# Substitutions in a minibinder against ribosomal protein bL9

The target, bacterial large ribosomal subunit protein bL9: MKLILQEKVANLGNIGDQVVVKPGYARNFLLPLGKAVPATPEHIAEFEKQRAELEKAAAELLAKAKARAKKLEDKSFKITANASDEGRLFGSIGPREIAQAITEAGIEIEKREVDLSQGPIRQVGEYEVPLRLHTDVSVNVKIEVAPENSNS

The starting binder, 65 residues long: SPAGFGERAYERLKKEDPEAAKEVKKMMERLKRKGIIPYFAMLIIIELLKSLGFSDEFIEEVKNQ

Predicted structure:
Amino acid sequence: MKLILQEKVANLGNIGDQVVVKPGYARNFLLPLGKAVPATPEHIAEFEKQRAELEKAAAELLAKAKARAKKLEDKSFKITANASDEGRLFGSIGPREIAQAITEAGIEIEKREVDLSQGPIRQVGEYEVPLRLHTDVSVNVKIEVAPENSNS
Amino acid sequence: SPAGFGERAYERLKKEDPEAAKEVKKMMERLKRKGIIPYFAMLIIIELLKSLGFSDEFIEEVKNQ
């Protein structure tokens, strides 16, 4: 019986592979569990159509991420915070505060997109912060952390 | 596990990031209406998670729920 695999099957093949199996294995295991379908011309065409839909969705999502990265290229954002005379923050600046500052400046960013691998910012200064907009798309933004000052 | 993006995978994502989970749920409903078979629906949700900036490690963990 000729089948198209709908998932990886150990010692048989991967998704989209056309395989020939004993009819009992097909009827008692692969077909009832949805691991394969008969390799009819109709099922082959439907499988190719759905693969094209996947490729299209992936390309559209990547293109959106690249467009977002382009809007953020060479941008700077300022955050004011309470600091000591030596510039140590009384609190910290984390991904949430950075995402909020960028979003308030008109570009929507979620906190999960902000990469602070070095941990929260605890000192005034200028920082280059990566934004991960897609697993394959990152952009660096400049964050200036300045004392709110602080006149007292 | 259930066809497509399973209940345990969804709950793991919702615990990590509720807003991303809302986006995934909207996509799951859209794919169901389009008649996309569950295995391809799961692959499209994986691409959505990539576009939301999740790490390869987290995506692999969610796939294996």

The site on the target runs along a helical stretch from F47 to L61, with Q6 and I15 near one end and R112 and R132 to D136 near the other. The binder meets it mainly with its third helix and the loops on either side. Every structure and effect here is computed, and none comes from a binding measurement.

## K34→H

Q: Would the K34→H mutant bind the target better or worse than the starting design?

A: Worse, by prediction. K34, in the binder's second helix, forms a salt bridge with target E53. Histidine is shorter and mostly uncharged, so it probably cannot keep that pairing. The mutant has no reliable pose.

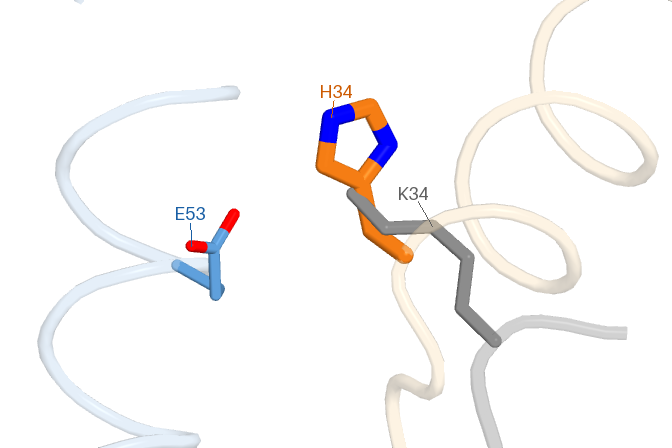
K34→H beside target E53, with the old side chain gray, the new one orange and target residues blue. In every panel, a dashed line is a polar contact in that particular model; the description keeps to bonds found in a majority of the models.

## F40→Y + K50→L

Q: What does F40→Y + K50→L do to complex formation?

A: It is predicted to disfavour it. In the binder's third helix, F40 nestles among target I15, F47, Q50, R51 and L54, while K50 rests on target T135, with a hydrogen bond between their backbones. Tyrosine adds a hydroxyl to a largely greasy contact, and leucine puts a branched hydrocarbon beside a polar loop. The pose becomes uncertain, and either could be responsible.

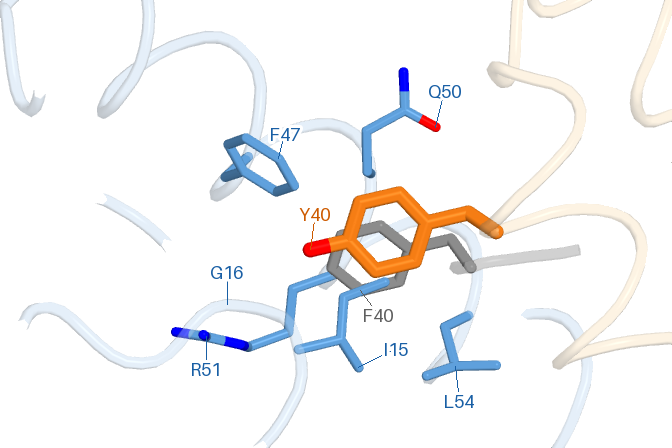
F40→Y with target I15, F47, Q50, R51 and L54.

## E47→D

Q: With E47→D, is binding tightened or loosened?

A: Greatly loosened, the modelling suggests. Binder E47 lies against target A58 from the third helix. Aspartate keeps the charge but is one carbon shorter and a poorer helix former, so reach or helix stability may matter here. No dependable pose emerges.

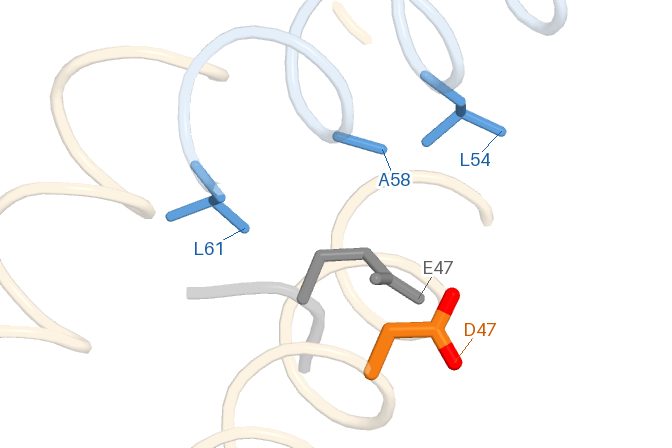
E47→D with target L54, A58 and L61.

## S51→T

Q: Would you expect S51→T to destabilise the complex?

A: Yes, it is predicted to. Binder S51, late in the third helix, touches target L61. Threonine adds a methyl group close to the backbone, which may crowd this spot or strain the helix, though the mutant's placement is too uncertain to tell.

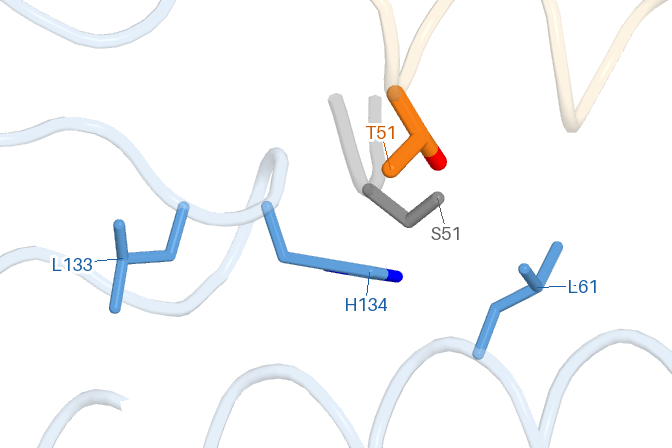
S51→T with target L61, L133 and H134.

## L43→I + E47→P

Q: Is the L43→I + E47→P mutant expected to keep, gain or lose binding?

A: It is expected to lose binding. Binder L43 and E47, one helical turn apart, cover target L54 and A58. Isoleucine changes the shape of the first contact, and proline removes a backbone hydrogen-bond donor in mid-helix. Either might explain why the mutant finds no convincing pose.

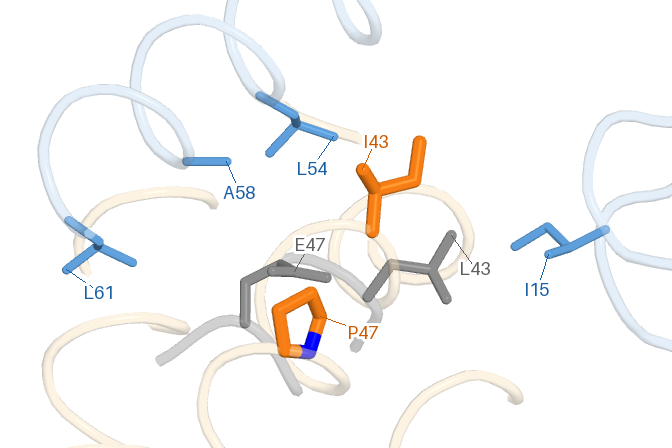
L43→I + E47→P with target I15, L54, A58 and L61.

## K50→N

Q: Would the K50→N mutant bind better or worse than the best design so far, still the starting one?

A: Worse, in the model, and without a trustworthy pose. Asparagine could in principle keep the backbone hydrogen bond that binder K50 makes with target T135. The loss therefore hints that lysine's long side chain matters, for packing or for supporting the helix.

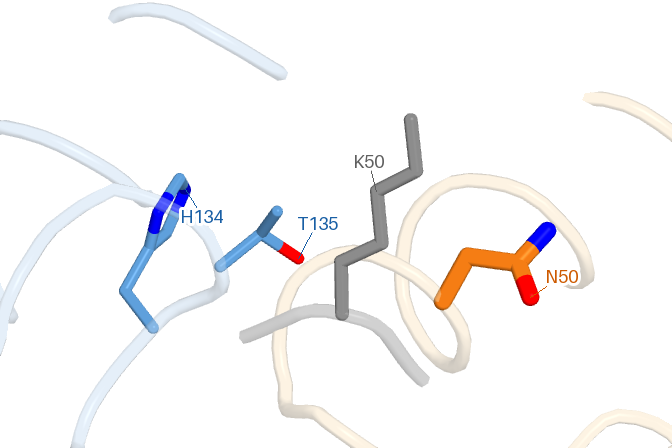
K50→N with target H134 and T135.

## E47→K

Q: How does E47→K affect complex formation?

A: Complex formation is predicted to be disfavoured. Lysine has the length to reach target A58, as binder E47 does, but carries the opposite charge, and its pose is unresolved. The penalty is smaller than with aspartate, which suggests that both length and charge count.

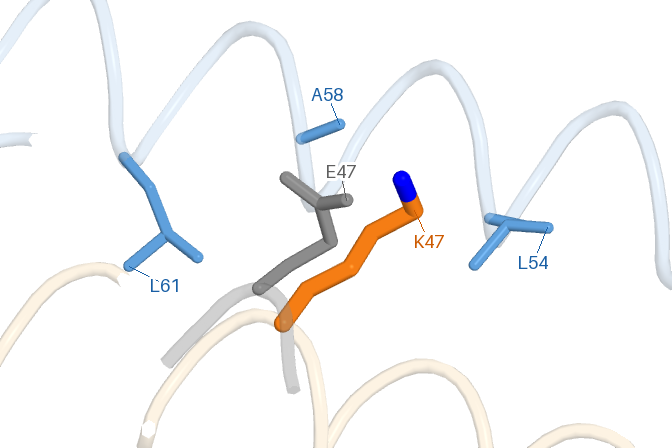
E47→K with target L54, A58 and L61.

## E47→K + S51→P

Q: Does E47→K + S51→P tighten or loosen binding?

A: It loosens predicted binding sharply. The binder positions facing target A58 and L61 both change, and no clear pose remains. The pair fares worse than E47→K alone, so proline appears to add damage, plausibly by distorting the end of the third helix.

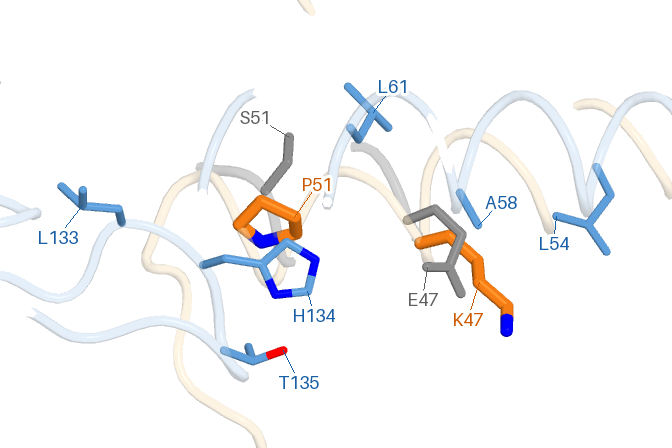
E47→K + S51→P laid onto the earlier design's pose, with target A58, L61, H134 and T135.

## I36→E + L43→F

Q: Should I36→E + L43→F destabilise the complex?

A: Yes, by prediction. Binder I36, in the loop before the third helix, leans on target Q50 and E53, so glutamate there risks repelling E53. Phenylalanine at binder position 43 asks for more room against target L54. The model cannot place this mutant reliably, and the two effects cannot be separated.

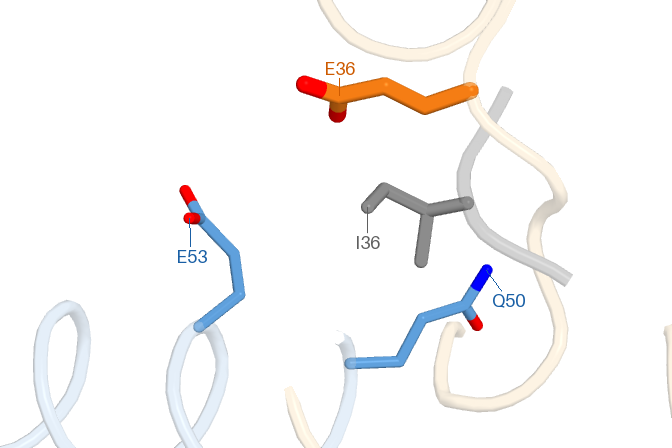
I36→E laid onto the earlier design's pose, with target Q50 and E53.

## G53→W + F54→N

Q: Will the G53→W + F54→N mutant keep, gain or lose binding?

A: It is predicted to lose a great deal. In the loop after the binder's third helix, G53 only grazes target R132, L133 and H134, and F54 lies against target R112. Tryptophan may overfill the turn, while asparagine gives up a ring suited to lying along arginine. Which matters more is unknown, and the pose is uncertain.

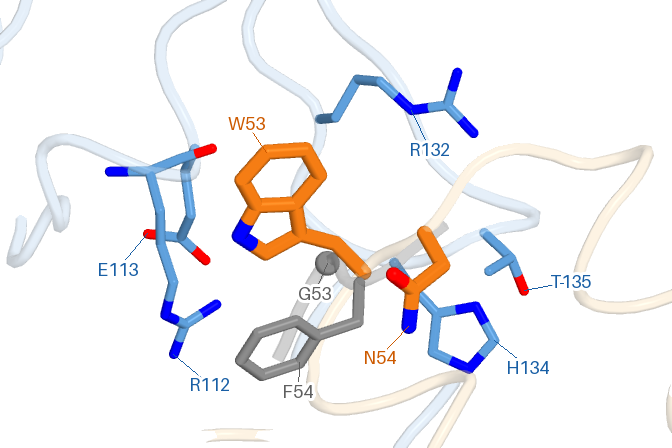
G53→W + F54→N with target R112, E113, R132, H134 and T135.

## I37→Y + L43→I

Q: Would the I37→Y + L43→I mutant bind better or worse than the best design so far?

A: Worse, as computed. Binder loop residue I37 touches target Q50 and shares a backbone hydrogen bond with it. Tyrosine brings a larger, partly polar ring there, while isoleucine at binder position 43 reshapes the contact with target L54. With no firm pose, neither can be singled out.

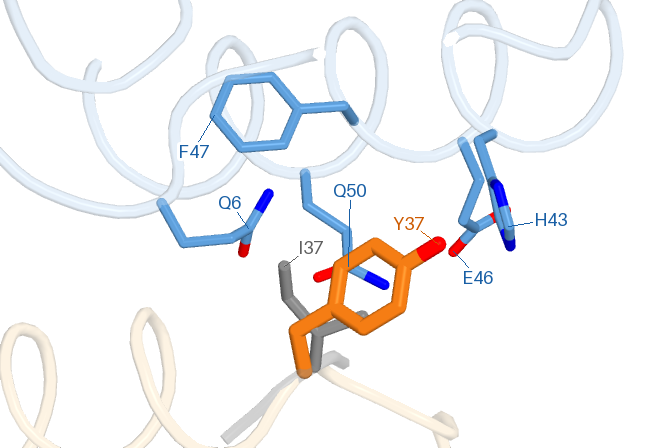
I37→Y with target Q6, H43, E46, F47 and Q50.

## I37→W

Q: What does I37→W mean for complex formation?

A: Complex formation is predicted to be favoured. Binder W37 keeps the backbone hydrogen bond and packing with target Q50, and its broad ring also reaches target Q6, E46 and F47. That extra covered surface probably accounts for the gain. This mutant becomes the best design so far.

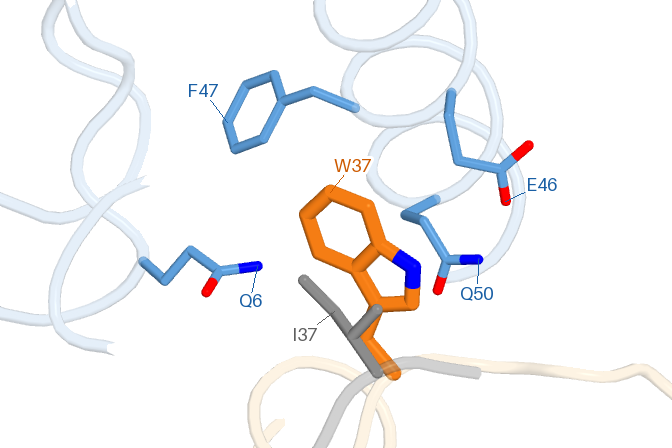
I37→W with target Q6, E46, F47 and Q50.

## S51→G

Q: With S51→G added, is binding tightened or loosened?

A: Tightened, according to the model. Where serine rested on target L61, glycine only brushes L61, L133 and H134. Elsewhere, binder Y39 picks up target E7 and binder I44 loses target A57. These contacts do not readily explain the gain, but the setbacks with threonine and proline suggest that this helix end prefers little bulk or more backbone freedom. G51 is carried forward with W37.

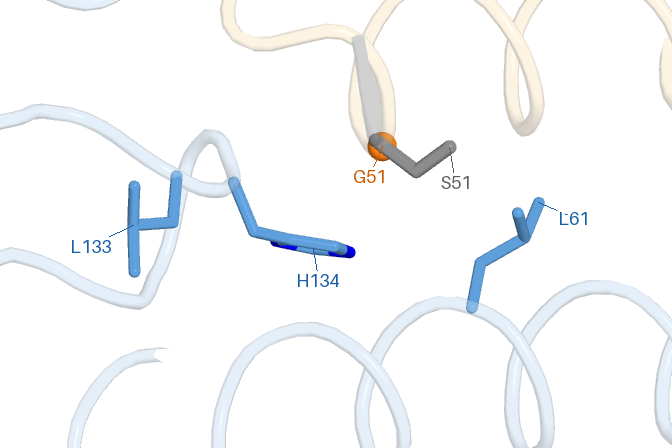
S51→G with target L61, L133 and H134.

## D17→W

Q: Would you expect D17→W to destabilise the complex?

A: Yes, the predicted destabilisation is severe. D17, in a binder loop, forms a salt bridge with target R112. Tryptophan removes the negative charge and adds considerable bulk, and the model no longer settles on a pose. The charge pair seems to help anchor this end of the interface.

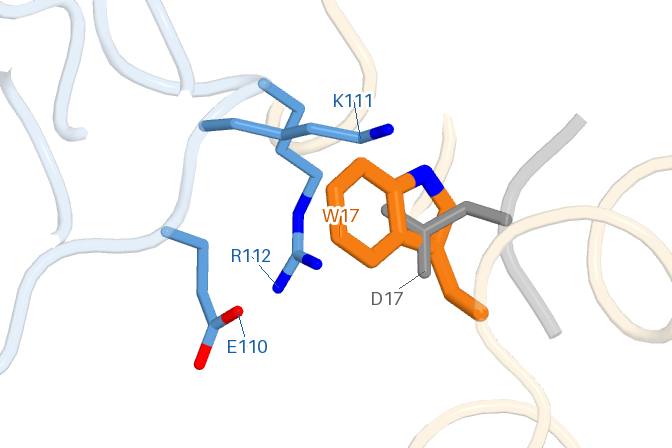
D17→W laid onto the earlier design's pose, with target E110, K111 and R112.

## W37→N + I44→F

Q: Is the W37→N + I44→F mutant likely to keep, gain or lose binding?

A: It is predicted to gain binding. Binder N37 keeps the backbone hydrogen bond with target Q50 but gives up tryptophan's packing. In the third helix, binder F44 spreads over target E53, L54 and A57, where isoleucine reached only L54.

Binder F54 also gains a backbone hydrogen bond with target T135, and binder D56 settles against T135, though close to the like charge of target D136. The binder loses K34's salt bridge to E53, G35's hydrogen bond to Q50 and F40's contact with I15. Wider packing by F44 may outweigh these losses, but neither substitution is tested alone. Both are carried forward, along with G51.

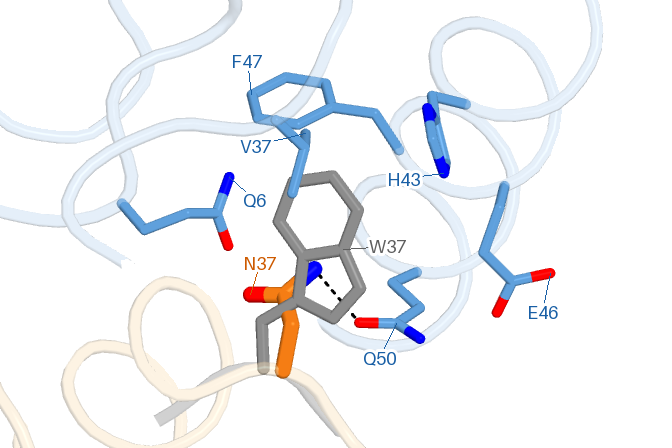
W37→N with target Q6, V37, E46, F47 and Q50.

## F40→Q + L52→R

Q: Would the F40→Q + L52→R mutant bind better or worse than the best design so far?

A: Much worse, by prediction, with no credible pose. Glutamine removes the binder ring that sits among target F47, Q50, R51 and L54. Binder L52 lies against target R112 and shares a backbone hydrogen bond with it, so arginine there would bring two positive charges together. Either could be costly.

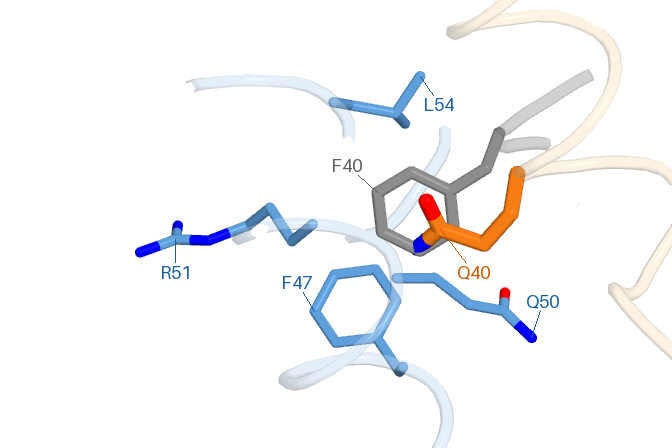
F40→Q with target F47, Q50, R51 and L54.

## D17→P + L43→M

Q: How does complex formation fare with D17→P + L43→M?

A: It is predicted to be strongly disfavoured. Binder P17 has no lasting target contact in place of the salt bridge to R112, while binder M43 still meets target L54. The binder shifts, and its I36, F44 and G53 let go of target Q50, E53 and R132 respectively. The lost salt bridge is a plausible cause, given D17→W, but methionine may contribute.

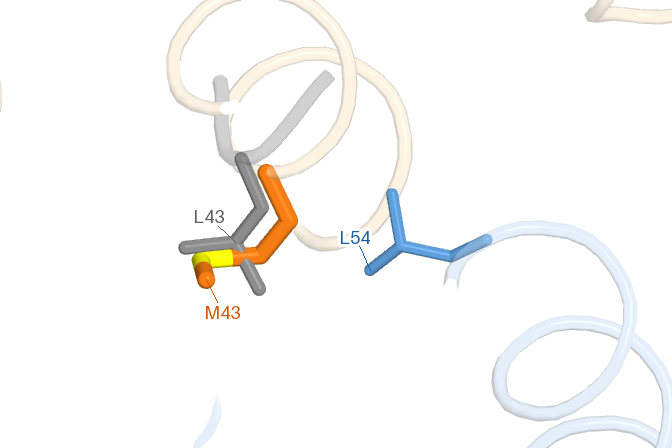
L43→M with target L54.

## K50→S

Q: Does K50→S tighten or loosen binding?

A: Modelled binding is much looser. Binder K50 lies along target H134 and T135 and bonds to the T135 backbone, whereas S50 makes a backbone hydrogen bond with target R132 in a shifted pose. Binder M27 now touches target L61, and binder R30 touches target A57 and forms a salt bridge with E53. However, binder Y39, L43 and F44 lose target I15, L54 and E53 respectively. As with asparagine, a short side chain seems unable to hold the original arrangement.

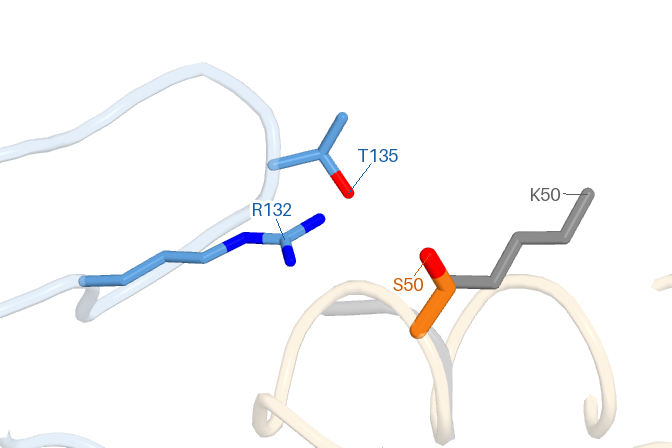
K50→S with target R132 and T135, the old binder laid onto the new pose.

## What this target wants from a binder

The best design overall carries I37→N + I44→F + S51→G. It is predicted to bind far better than the starting design, and its interface is modelled with confidence.

Its sequence is: SPAGFGERAYERLKKEDPEAAKEVKKMMERLKRKGINPYFAMLFIIELLKGLGFSDEFIEEVKNQ

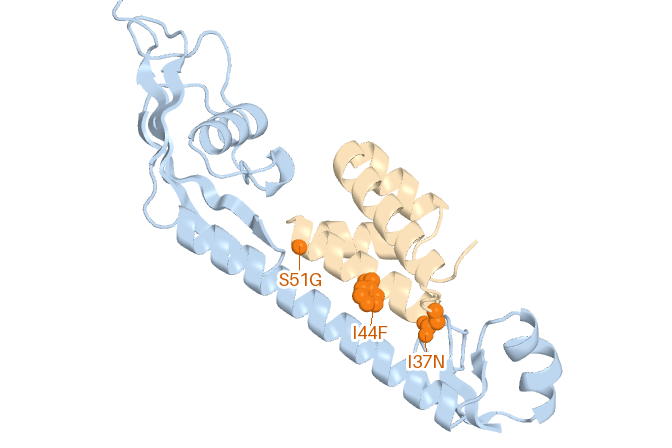
The whole final complex, with the target pale blue, the binder pale orange and the side chains that differ from the start as orange spheres.

The predictions favour a hydrophobic face on the binder's third helix, with F40, L43 and F44 gathered around target L54, though the evidence for each comes from paired substitutions. Further along, they favour glutamate at binder position 47 against target A58, a long lysine at 50 against target H134 and T135, and glycine at 51.

At one end, binder position 37 keeps a backbone hydrogen bond with target Q50. Tryptophan helps there by itself, but asparagine serves in the design with F44. At the other end, the predictions favour acidic binder D17 paired with target R112, flanked by binder L52 and F54, with binder G53 bonding to target R132.

They argue against removing the charge at binder position 17, shortening 47 or 50, reversing the charge at 47 and enlarging 51. Proline in the third helix and like charges facing target E53 or R112 also look unfavourable, although these appear only alongside other substitutions.